Engineer: The target is a tail assembly chaperone, with this sequence: MTELTPVDQFEAVTVKAPVKLTKAQKEFFGKFSSNAVENILGPVLEFKGVEITAEQVSNVVATLDLTELTNAIGRAFLERVDFKTLVKVDKFMKGEEFTSVVLASSEVNALVQSELVQIVAPLIPHDPEEAPAEPDEATLADLAS

The starting minibinder is: SRVRAYFAESMSNIVDRGGKISDEEVARIANRLLELGKETGREKEAVSFVRALFQYAMIAALQ

Modelled complex:
């Protein structure tokens, strides 16, 4: 009888915050940090009318010293989540599997949206509260679109 | 592209109000990106912005 208690292991990891990242962890969270900065900087500059290419944004970010941000992100994640789990999630999100699932979900939703709403709508409380009674047919149709 | 323009506006608005975002707002922006991707034939671009949005939301949740 082997019993697995991931919650106990997770809580123990959460209590022990690593002060120093390993080489692999520094590499992982370093890319995580630079991607995060890139994904904010590029769009914000573009919206504000600054002409800049994706390559130029990447080059600017490459000149930044992100060591403190990398350590802060790494420490915060590792206090909450096992490193192997983060690597698996990151690999999935960058892979074709993520793209395929997201695109499939969009198509599935487009095909079955009204039927899903019709199943759920009768389960939503209506009478006891005056405010929720407001979901009229027009509002539900809007959501189903 | 309309997908890119919407993402740029969404990220700029998030930053302008201090960087906070709820799970509901994440889902709403993600769904709109995917709708625009389908309408314009730029589904892969839309998915890349959804990925970036989720990465941002993961960092925001650490606060």
């Amino acid at each position: 009888m082997t019993e697995l208690t991931p919650v106990d292991q997770f809580e123990a990891v959460t209590v022990k915050a690593p002060v120093k990242l390993t080489k692999a962890q520094k590499e992982f969270f370093g890319k995580f940090s630079s991607n995060a900065v890139e994904n904010i900087l590029g769009p914000v500059l573009e919206f504000k009318g600054v002409e800049i290419t994706a390559e130029q944004v990447s080059n600017v970010v490459a000149t930044l010293d992100l060591t403190e941000l990398t350590n802060a992100i790494g420490r915060a994640f590792l206090e909450r989540v096992d490193f192997k789990t983060l690597v698996k999630v990151d690999k999935f999100m960058k892979g074709e599997e993520f793209t395929s699932v997201v695109l499939a979900s969009s198509e599935v939703n487009a095909l079955v949206q009204s039927e899903l709403v019709q199943i759920v709508a009768p389960l939503i409380p209506h009478d006891p509260e005056e405010a929720p009674a407001e979901p009229d047919e027009a509002t539900l149709a809007d959501l189903a679109s | 592209s309309r997908v890119r323009a919407y993402f740029a506006e969404s990220m700029s608005n998030i930053v302008d109000r201090g960087g906070k975002i709820s799970d509901e707002e994440v889902a709403r922006i993600a769904n709109r990106l995917l709708e625009l991707g389908k309408e314009t034939g730029r589904e892969k671009e839309a998915v890349s912005f959804v990925r970036a949005l989720f990465q941002y939301a993961m960092i925001a949740a650490l606060q």

Analyst: Every structure and binding outcome here is computed, and none is measured.

Engineer: The first design changes the binder's third helix: glutamate 43 to arginine, phenylalanine 54 to histidine and isoleucine 59 to alanine. How does it fare?

Analyst: It ranks lower than the start, which remains the reference. Originally, Glu43 lies against the target's Leu103, Phe54 against its Met93 and Phe98, and Ile59 against its Phe32 and Ile73. The variant cannot be placed reliably. Lost hydrophobic surface may matter, but no single edit can be blamed.

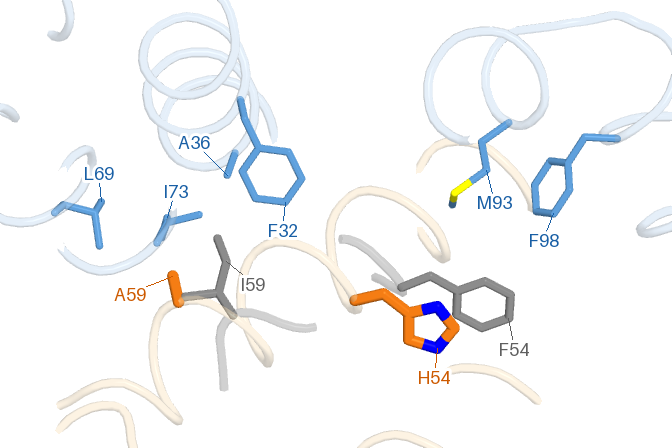
Isoleucine 59 to alanine and phenylalanine 54 to histidine, old side chains gray and new orange, with target Phe32, Ile73, Met93 and Phe98 in blue. Here and below, any dashes link polar atoms that lie close in one sampled model; the text follows the consensus of the predictions, so the two can differ.

Engineer: What about isoleucine 59 to asparagine alone?

Analyst: That is a predicted loss, with no dependable bound arrangement. A polar amide probably makes a poor substitute for isoleucine against the target's nonpolar Phe32 and Ile73.

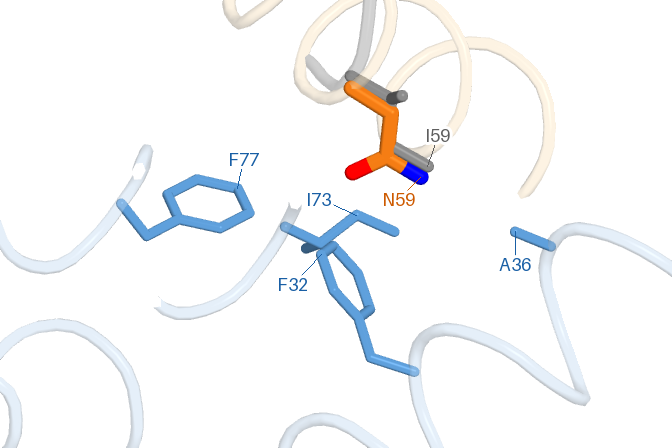
Isoleucine 59 to asparagine, with target Phe32, Ala36, Ile73 and Phe77.

Engineer: And alanine 8 to leucine, in the first helix?

Analyst: It ranks lower. Alanine rests against the target's Pro43, and a branched side chain may crowd that spot, although the variant's placement is too uncertain to tell.

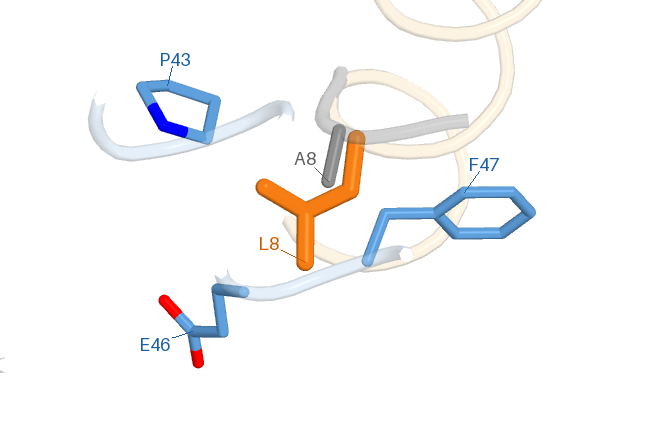
Alanine 8 to leucine, beside target Pro43, Glu46 and Phe47.

Engineer: One turn along, methionine 11 to tryptophan?

Analyst: This is predicted to diminish binding. Methionine also meets the target's Pro43, while tryptophan yields no trustworthy complex. Its rigid rings may not fit where a flexible chain does.

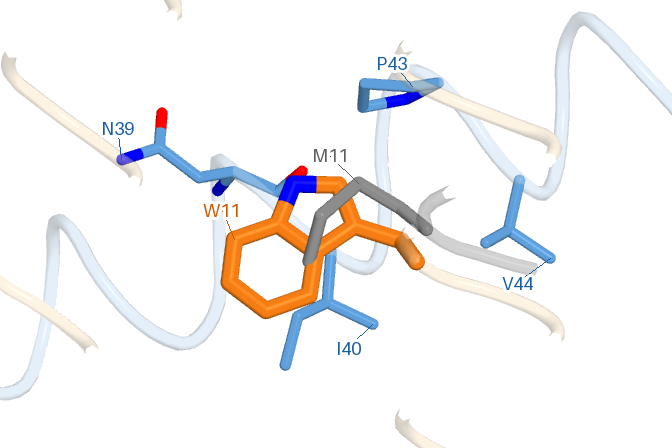
Methionine 11 to tryptophan, with target Ile40, Pro43 and Val44.

Engineer: Suppose each helix takes an edit: aspartate 16 to arginine, alanine 30 to valine and leucine 62 to alanine.

Analyst: The design ranks lower. Asp16 forms a salt bridge with the target's Lys48, whereas arginine puts positive beside positive, a plausible cost. Position 30 has no lasting target contact either way. Ala62 keeps leucine's partners, target Ala76 and Phe77, and adds a backbone hydrogen bond to target Arg80.

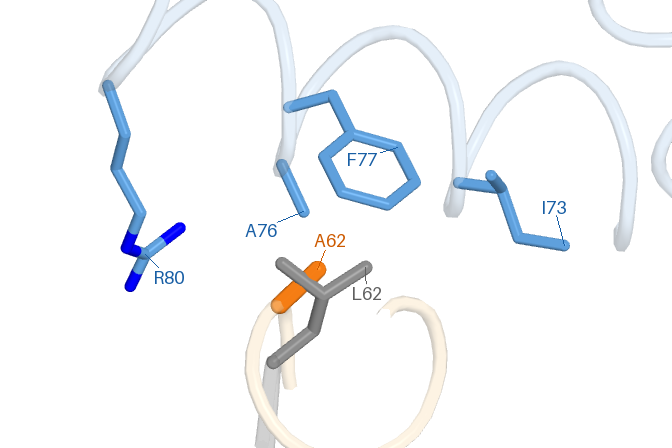
Leucine 62 to alanine, with target Ala76, Phe77 and Arg80.

Engineer: How does lysine 38 to tryptophan do, in the second helix?

Analyst: It gives a predicted loss. Lysine pairs with the target's Glu107, a salt bridge that neutral tryptophan cannot make. Where the variant would sit is unclear.

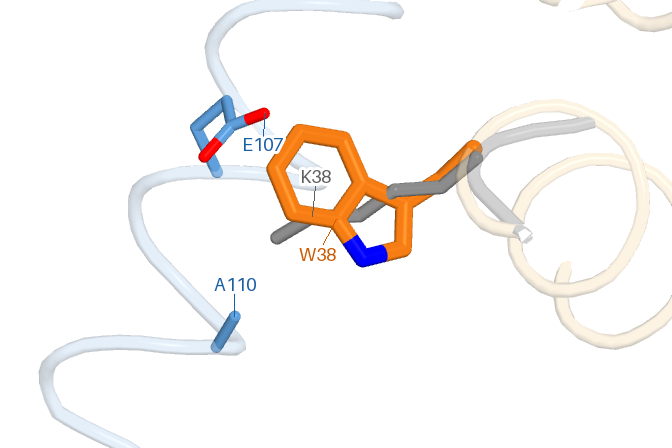
Lysine 38 to tryptophan, overlaid on the earlier design's pose near target Glu107 and Ala110.

Engineer: What about alanine 8 to serine?

Analyst: It ranks higher and becomes the reference. Serine keeps the contact with target Pro43 and also reaches Glu46 and Phe47 on that helix. A small hydroxyl seems to suit this close approach beside an acidic residue. Elsewhere, the binder's Leu62 now meets target Arg80.

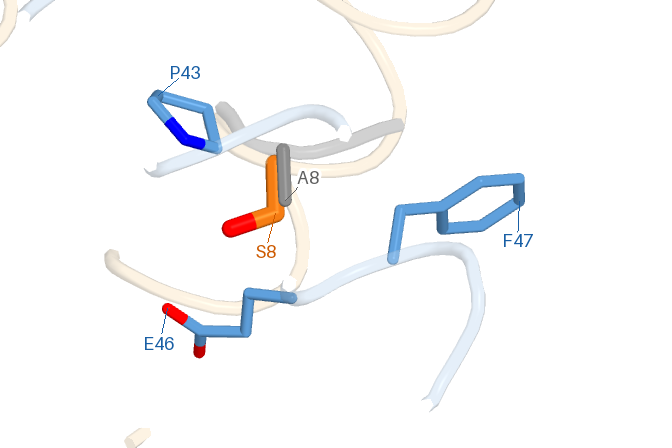
Alanine 8 to serine, beside target Pro43, Glu46 and Phe47.

Engineer: With Ser8 in place, glutamine 55 to tyrosine in the third helix?

Analyst: That is a predicted gain, and it carries forward too. In the reference, glutamine only grazes the target's Phe32, Asn35 and Asn39. Tyrosine lies against target Phe32 and Met93 and hydrogen-bonds to both the side chain and backbone of target Asp90. A ring tipped with a hydroxyl apparently serves both the greasy and polar parts of this site.

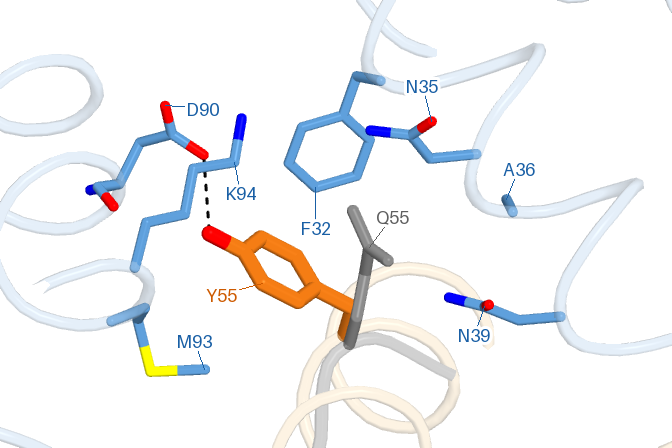
Glutamine 55 to tyrosine, with target Phe32, Asn39, Asp90 and Met93.

Engineer: And serine 8 to proline?

Analyst: It ranks far lower. Serine's fit against target Pro43, Glu46 and Phe47 gives way to an unresolved placement. Proline lacks both the hydroxyl and a backbone amide hydrogen, so it may distort the first helix.

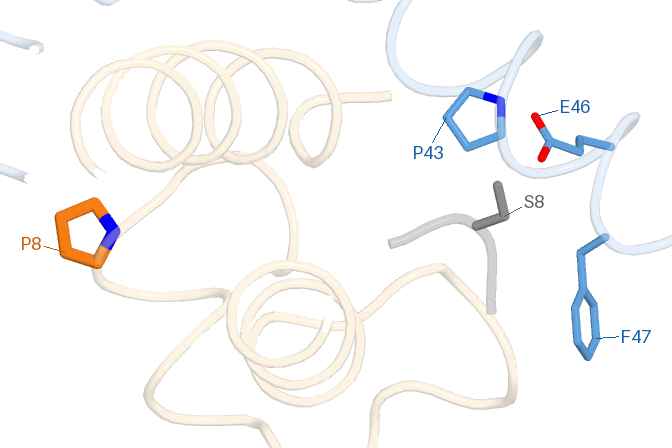
Serine 8 to proline, overlaid on the earlier design's pose beside target Pro43, Glu46 and Phe47.

Engineer: Take arginine 4 to glutamine in the first helix, with arginine 51 to alanine and alanine 52 to methionine in the third.

Analyst: Together they bring a large predicted loss. Position 4 trades its salt bridge with target Glu46 for a hydrogen bond. Arg51 lies along target Met93 and Phe98, hydrogen-bonding to the target's Met93 backbone and Thr99, but alanine keeps only the Phe98 contact. Met52 touches target Asn39 as alanine does, while the binder's Met58 loses target Phe32 and Phe77. Either arginine could matter, as could the added bulk at 52.

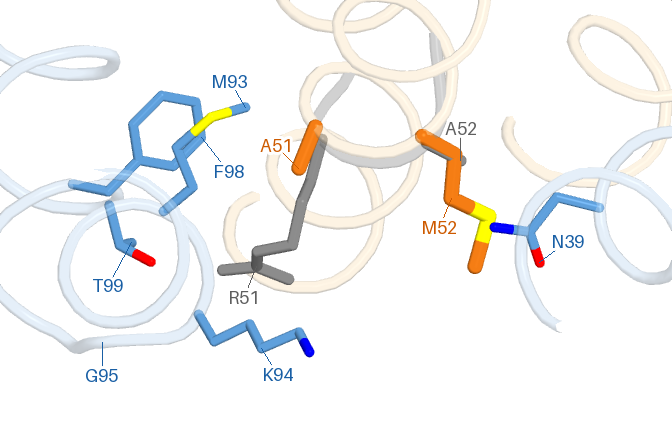
Arginine 51 to alanine and alanine 52 to methionine, with target Asn39, Met93, Phe98 and Thr99.

Engineer: What does tyrosine 56 to phenylalanine do, in the third helix?

Analyst: It ranks about level, so the reference stays. Either ring covers the target's Ile40, suggesting that this hydroxyl adds little. Meanwhile, the binder's Met58 gains target Met93, and its Tyr55 loses the bond to the target's Asp90 backbone.

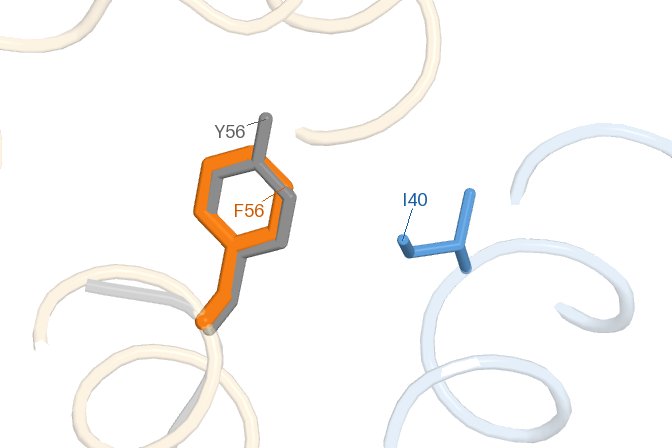
Tyrosine 56 to phenylalanine, beside target Ile40.

Engineer: And leucine 62 to alanine by itself?

Analyst: Predicted binding is essentially unchanged, and leucine stays. Alanine gives up target Ala76, keeps target Phe77 and makes a backbone hydrogen bond to target Arg80. This points to position 16 or 30 in the earlier combined loss, though the reference has since changed.

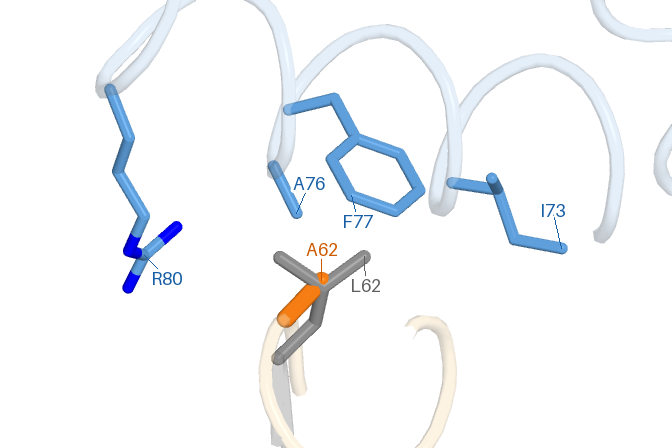
Leucine 62 to alanine, with target Ile73, Ala76, Phe77 and Arg80.

Engineer: In the second helix, leucine 34 to phenylalanine?

Analyst: It ranks lower. The ring keeps leucine's contacts with target Val102 and Ser106 and adds target Leu103, but the binder's Tyr55 loses its bond to the target's Asp90 backbone. That bond also disappears without penalty in the Phe56 design, so the contacts leave this unexplained.

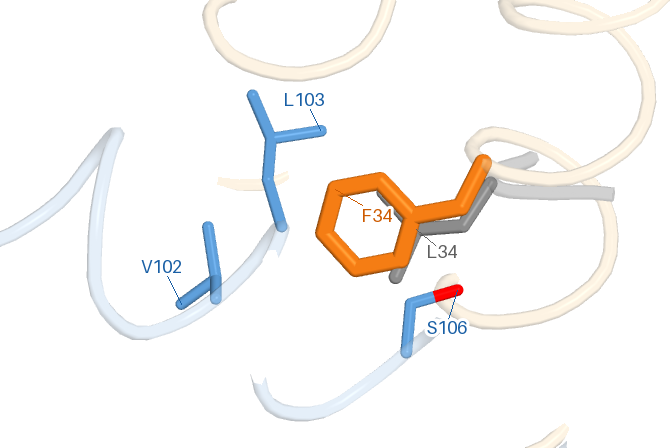
Leucine 34 to phenylalanine, with target Val102, Leu103 and Ser106.

Engineer: How about isoleucine 59 to phenylalanine?

Analyst: It is predicted to diminish binding. Phenylalanine retains the target's Phe32 and Ile73 and reaches its Ala36 as well. Touching more residues need not mean fitting better, and the site may prefer an aliphatic shape.

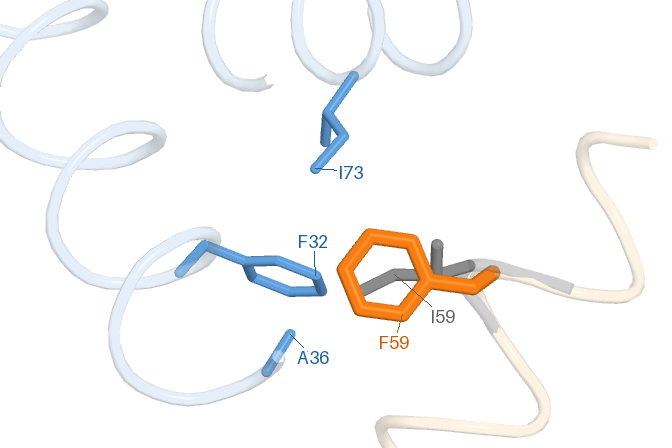
Isoleucine 59 to phenylalanine, with target Phe32, Ala36 and Ile73.

Engineer: And lysine 38 to arginine?

Analyst: The ranking hardly moves, so lysine remains. A hydrogen bond to target Ser106 replaces the salt bridge with target Glu107. Given the tryptophan result, a long, positive side chain may matter more than its exact partner.

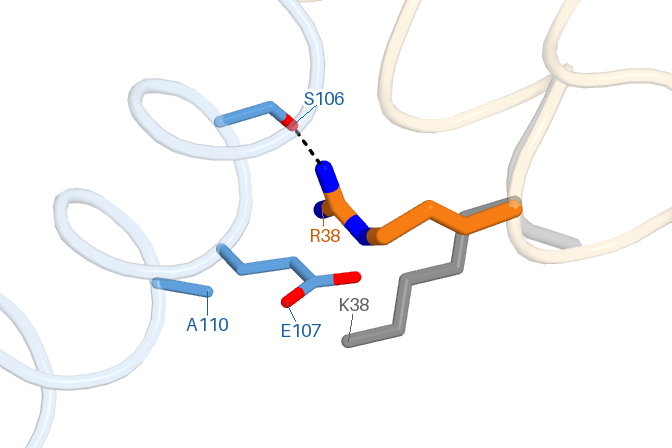
Lysine 38 to arginine, near target Ser106, Glu107 and Ala110.

Engineer: What of lysine 44 to leucine, phenylalanine 49 to asparagine and isoleucine 59 to leucine, all in the third helix?

Analyst: The combination is predicted to boost binding, and all three edits enter the reference. Leu44 brushes target Thr99, where lysine has no regular partner. Position 49 makes no sustained target contact before or after, and Leu59 meets target Phe32 and Ile73 just as isoleucine does. These small differences neither explain the gain nor single out an edit.

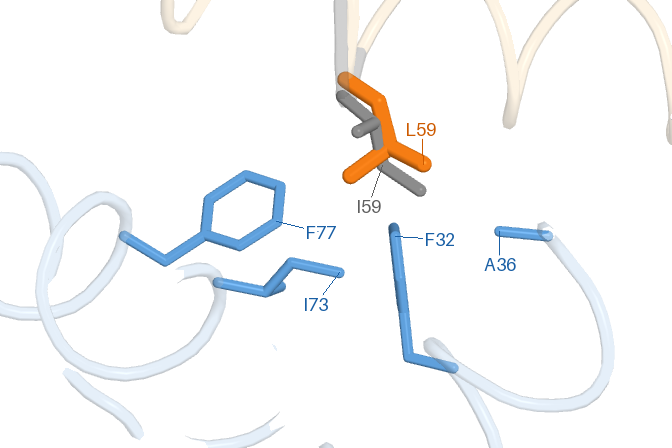
Isoleucine 59 to leucine, with target Phe32, Ala36, Ile73 and Phe77.

Engineer: Next door, methionine 58 to phenylalanine?

Analyst: That ranks lower. Methionine spans the target's Phe32 and Phe77, whereas the ring contacts its Met93 instead. The binder's Arg51 also loses its hydrogen bond to target Thr99. A flexible chain probably fits that aromatic pair better.

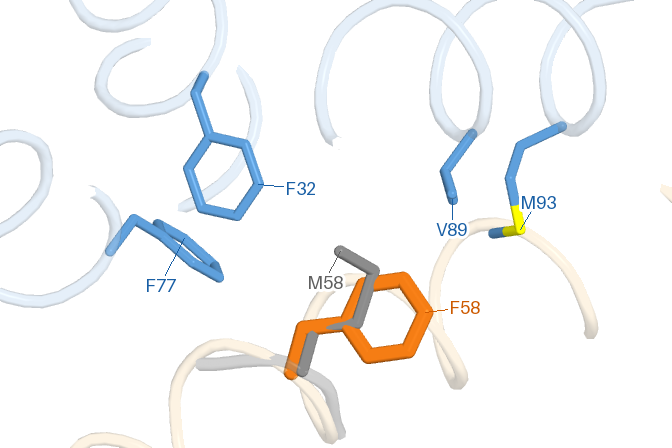
Methionine 58 to phenylalanine, with target Phe32, Phe77 and Met93.

Engineer: And tyrosine 55 to valine?

Analyst: The predicted loss is large. Valine still touches target Phe32, but loses the target's Met93 and the hydrogen bond to its Asp90, presumably for want of reach and a hydroxyl. The binder's Met58 also parts from target Phe32, and its Glu43 comes near the like-charged target Glu107.

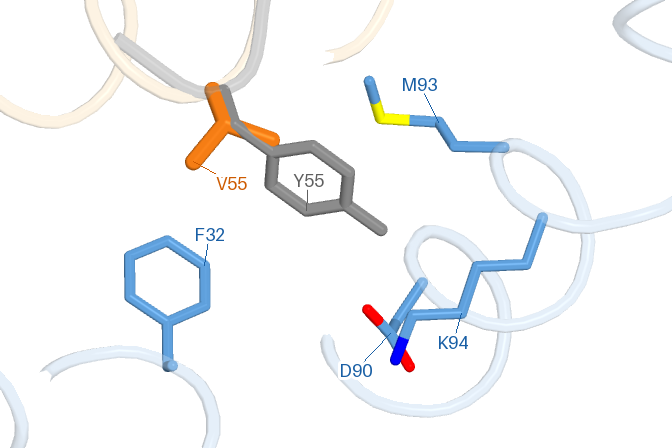
Tyrosine 55 to valine, with target Phe32, Asp90 and Met93.

Engineer: Which design is best overall?

Analyst: The one combining alanine 8 to serine, lysine 44 to leucine, phenylalanine 49 to asparagine, glutamine 55 to tyrosine and isoleucine 59 to leucine. It ranks far higher than the start, with a confidently predicted interface. Its sequence is: SRVRAYFSESMSNIVDRGGKISDEEVARIANRLLELGKETGRELEAVSNVRALFYYAMLAALQ

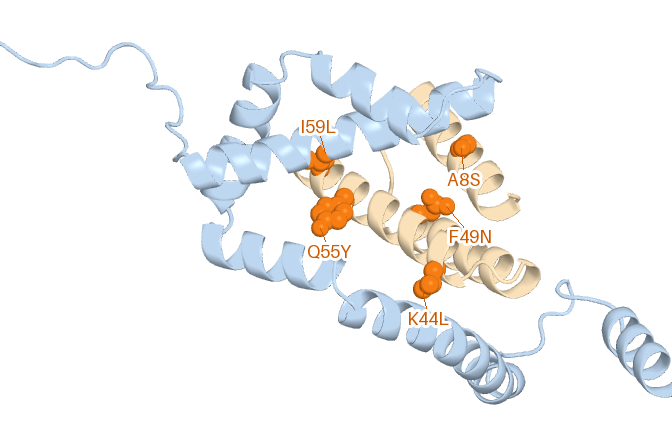
The whole final complex, target pale blue and binder pale orange, with side chains that differ from the start as orange spheres.

Engineer: So what does this target want from a binder?

Analyst: The predictions favor a third helix that covers hydrophobic surface and adds well-placed hydrogen bonds. Tyrosine at 55 has the clearest support, joining the target's Phe32, Met93 and Asp90. Flexible methionine at 58 and leucine or isoleucine at 59 suit the patch of target Phe32, Ile73 and Phe77. The binder's Val47, Arg51 and Phe54 cover target Phe98, though their individual worth is untested.

In the first helix, the predictions favor small, polar serine at 8 and methionine at 11 against target Pro43, with Arg4 paired to target Glu46. In the second, they favor leucine at 34 and lysine or arginine at 38. Position 56 tolerates phenylalanine, and 62 tolerates alanine.

They disfavor proline at 8 and valine at 55 most strongly among single edits, along with leucine at 8, asparagine at 59, and the bulky aromatics tried at 11, 34, 38, 58 and 59.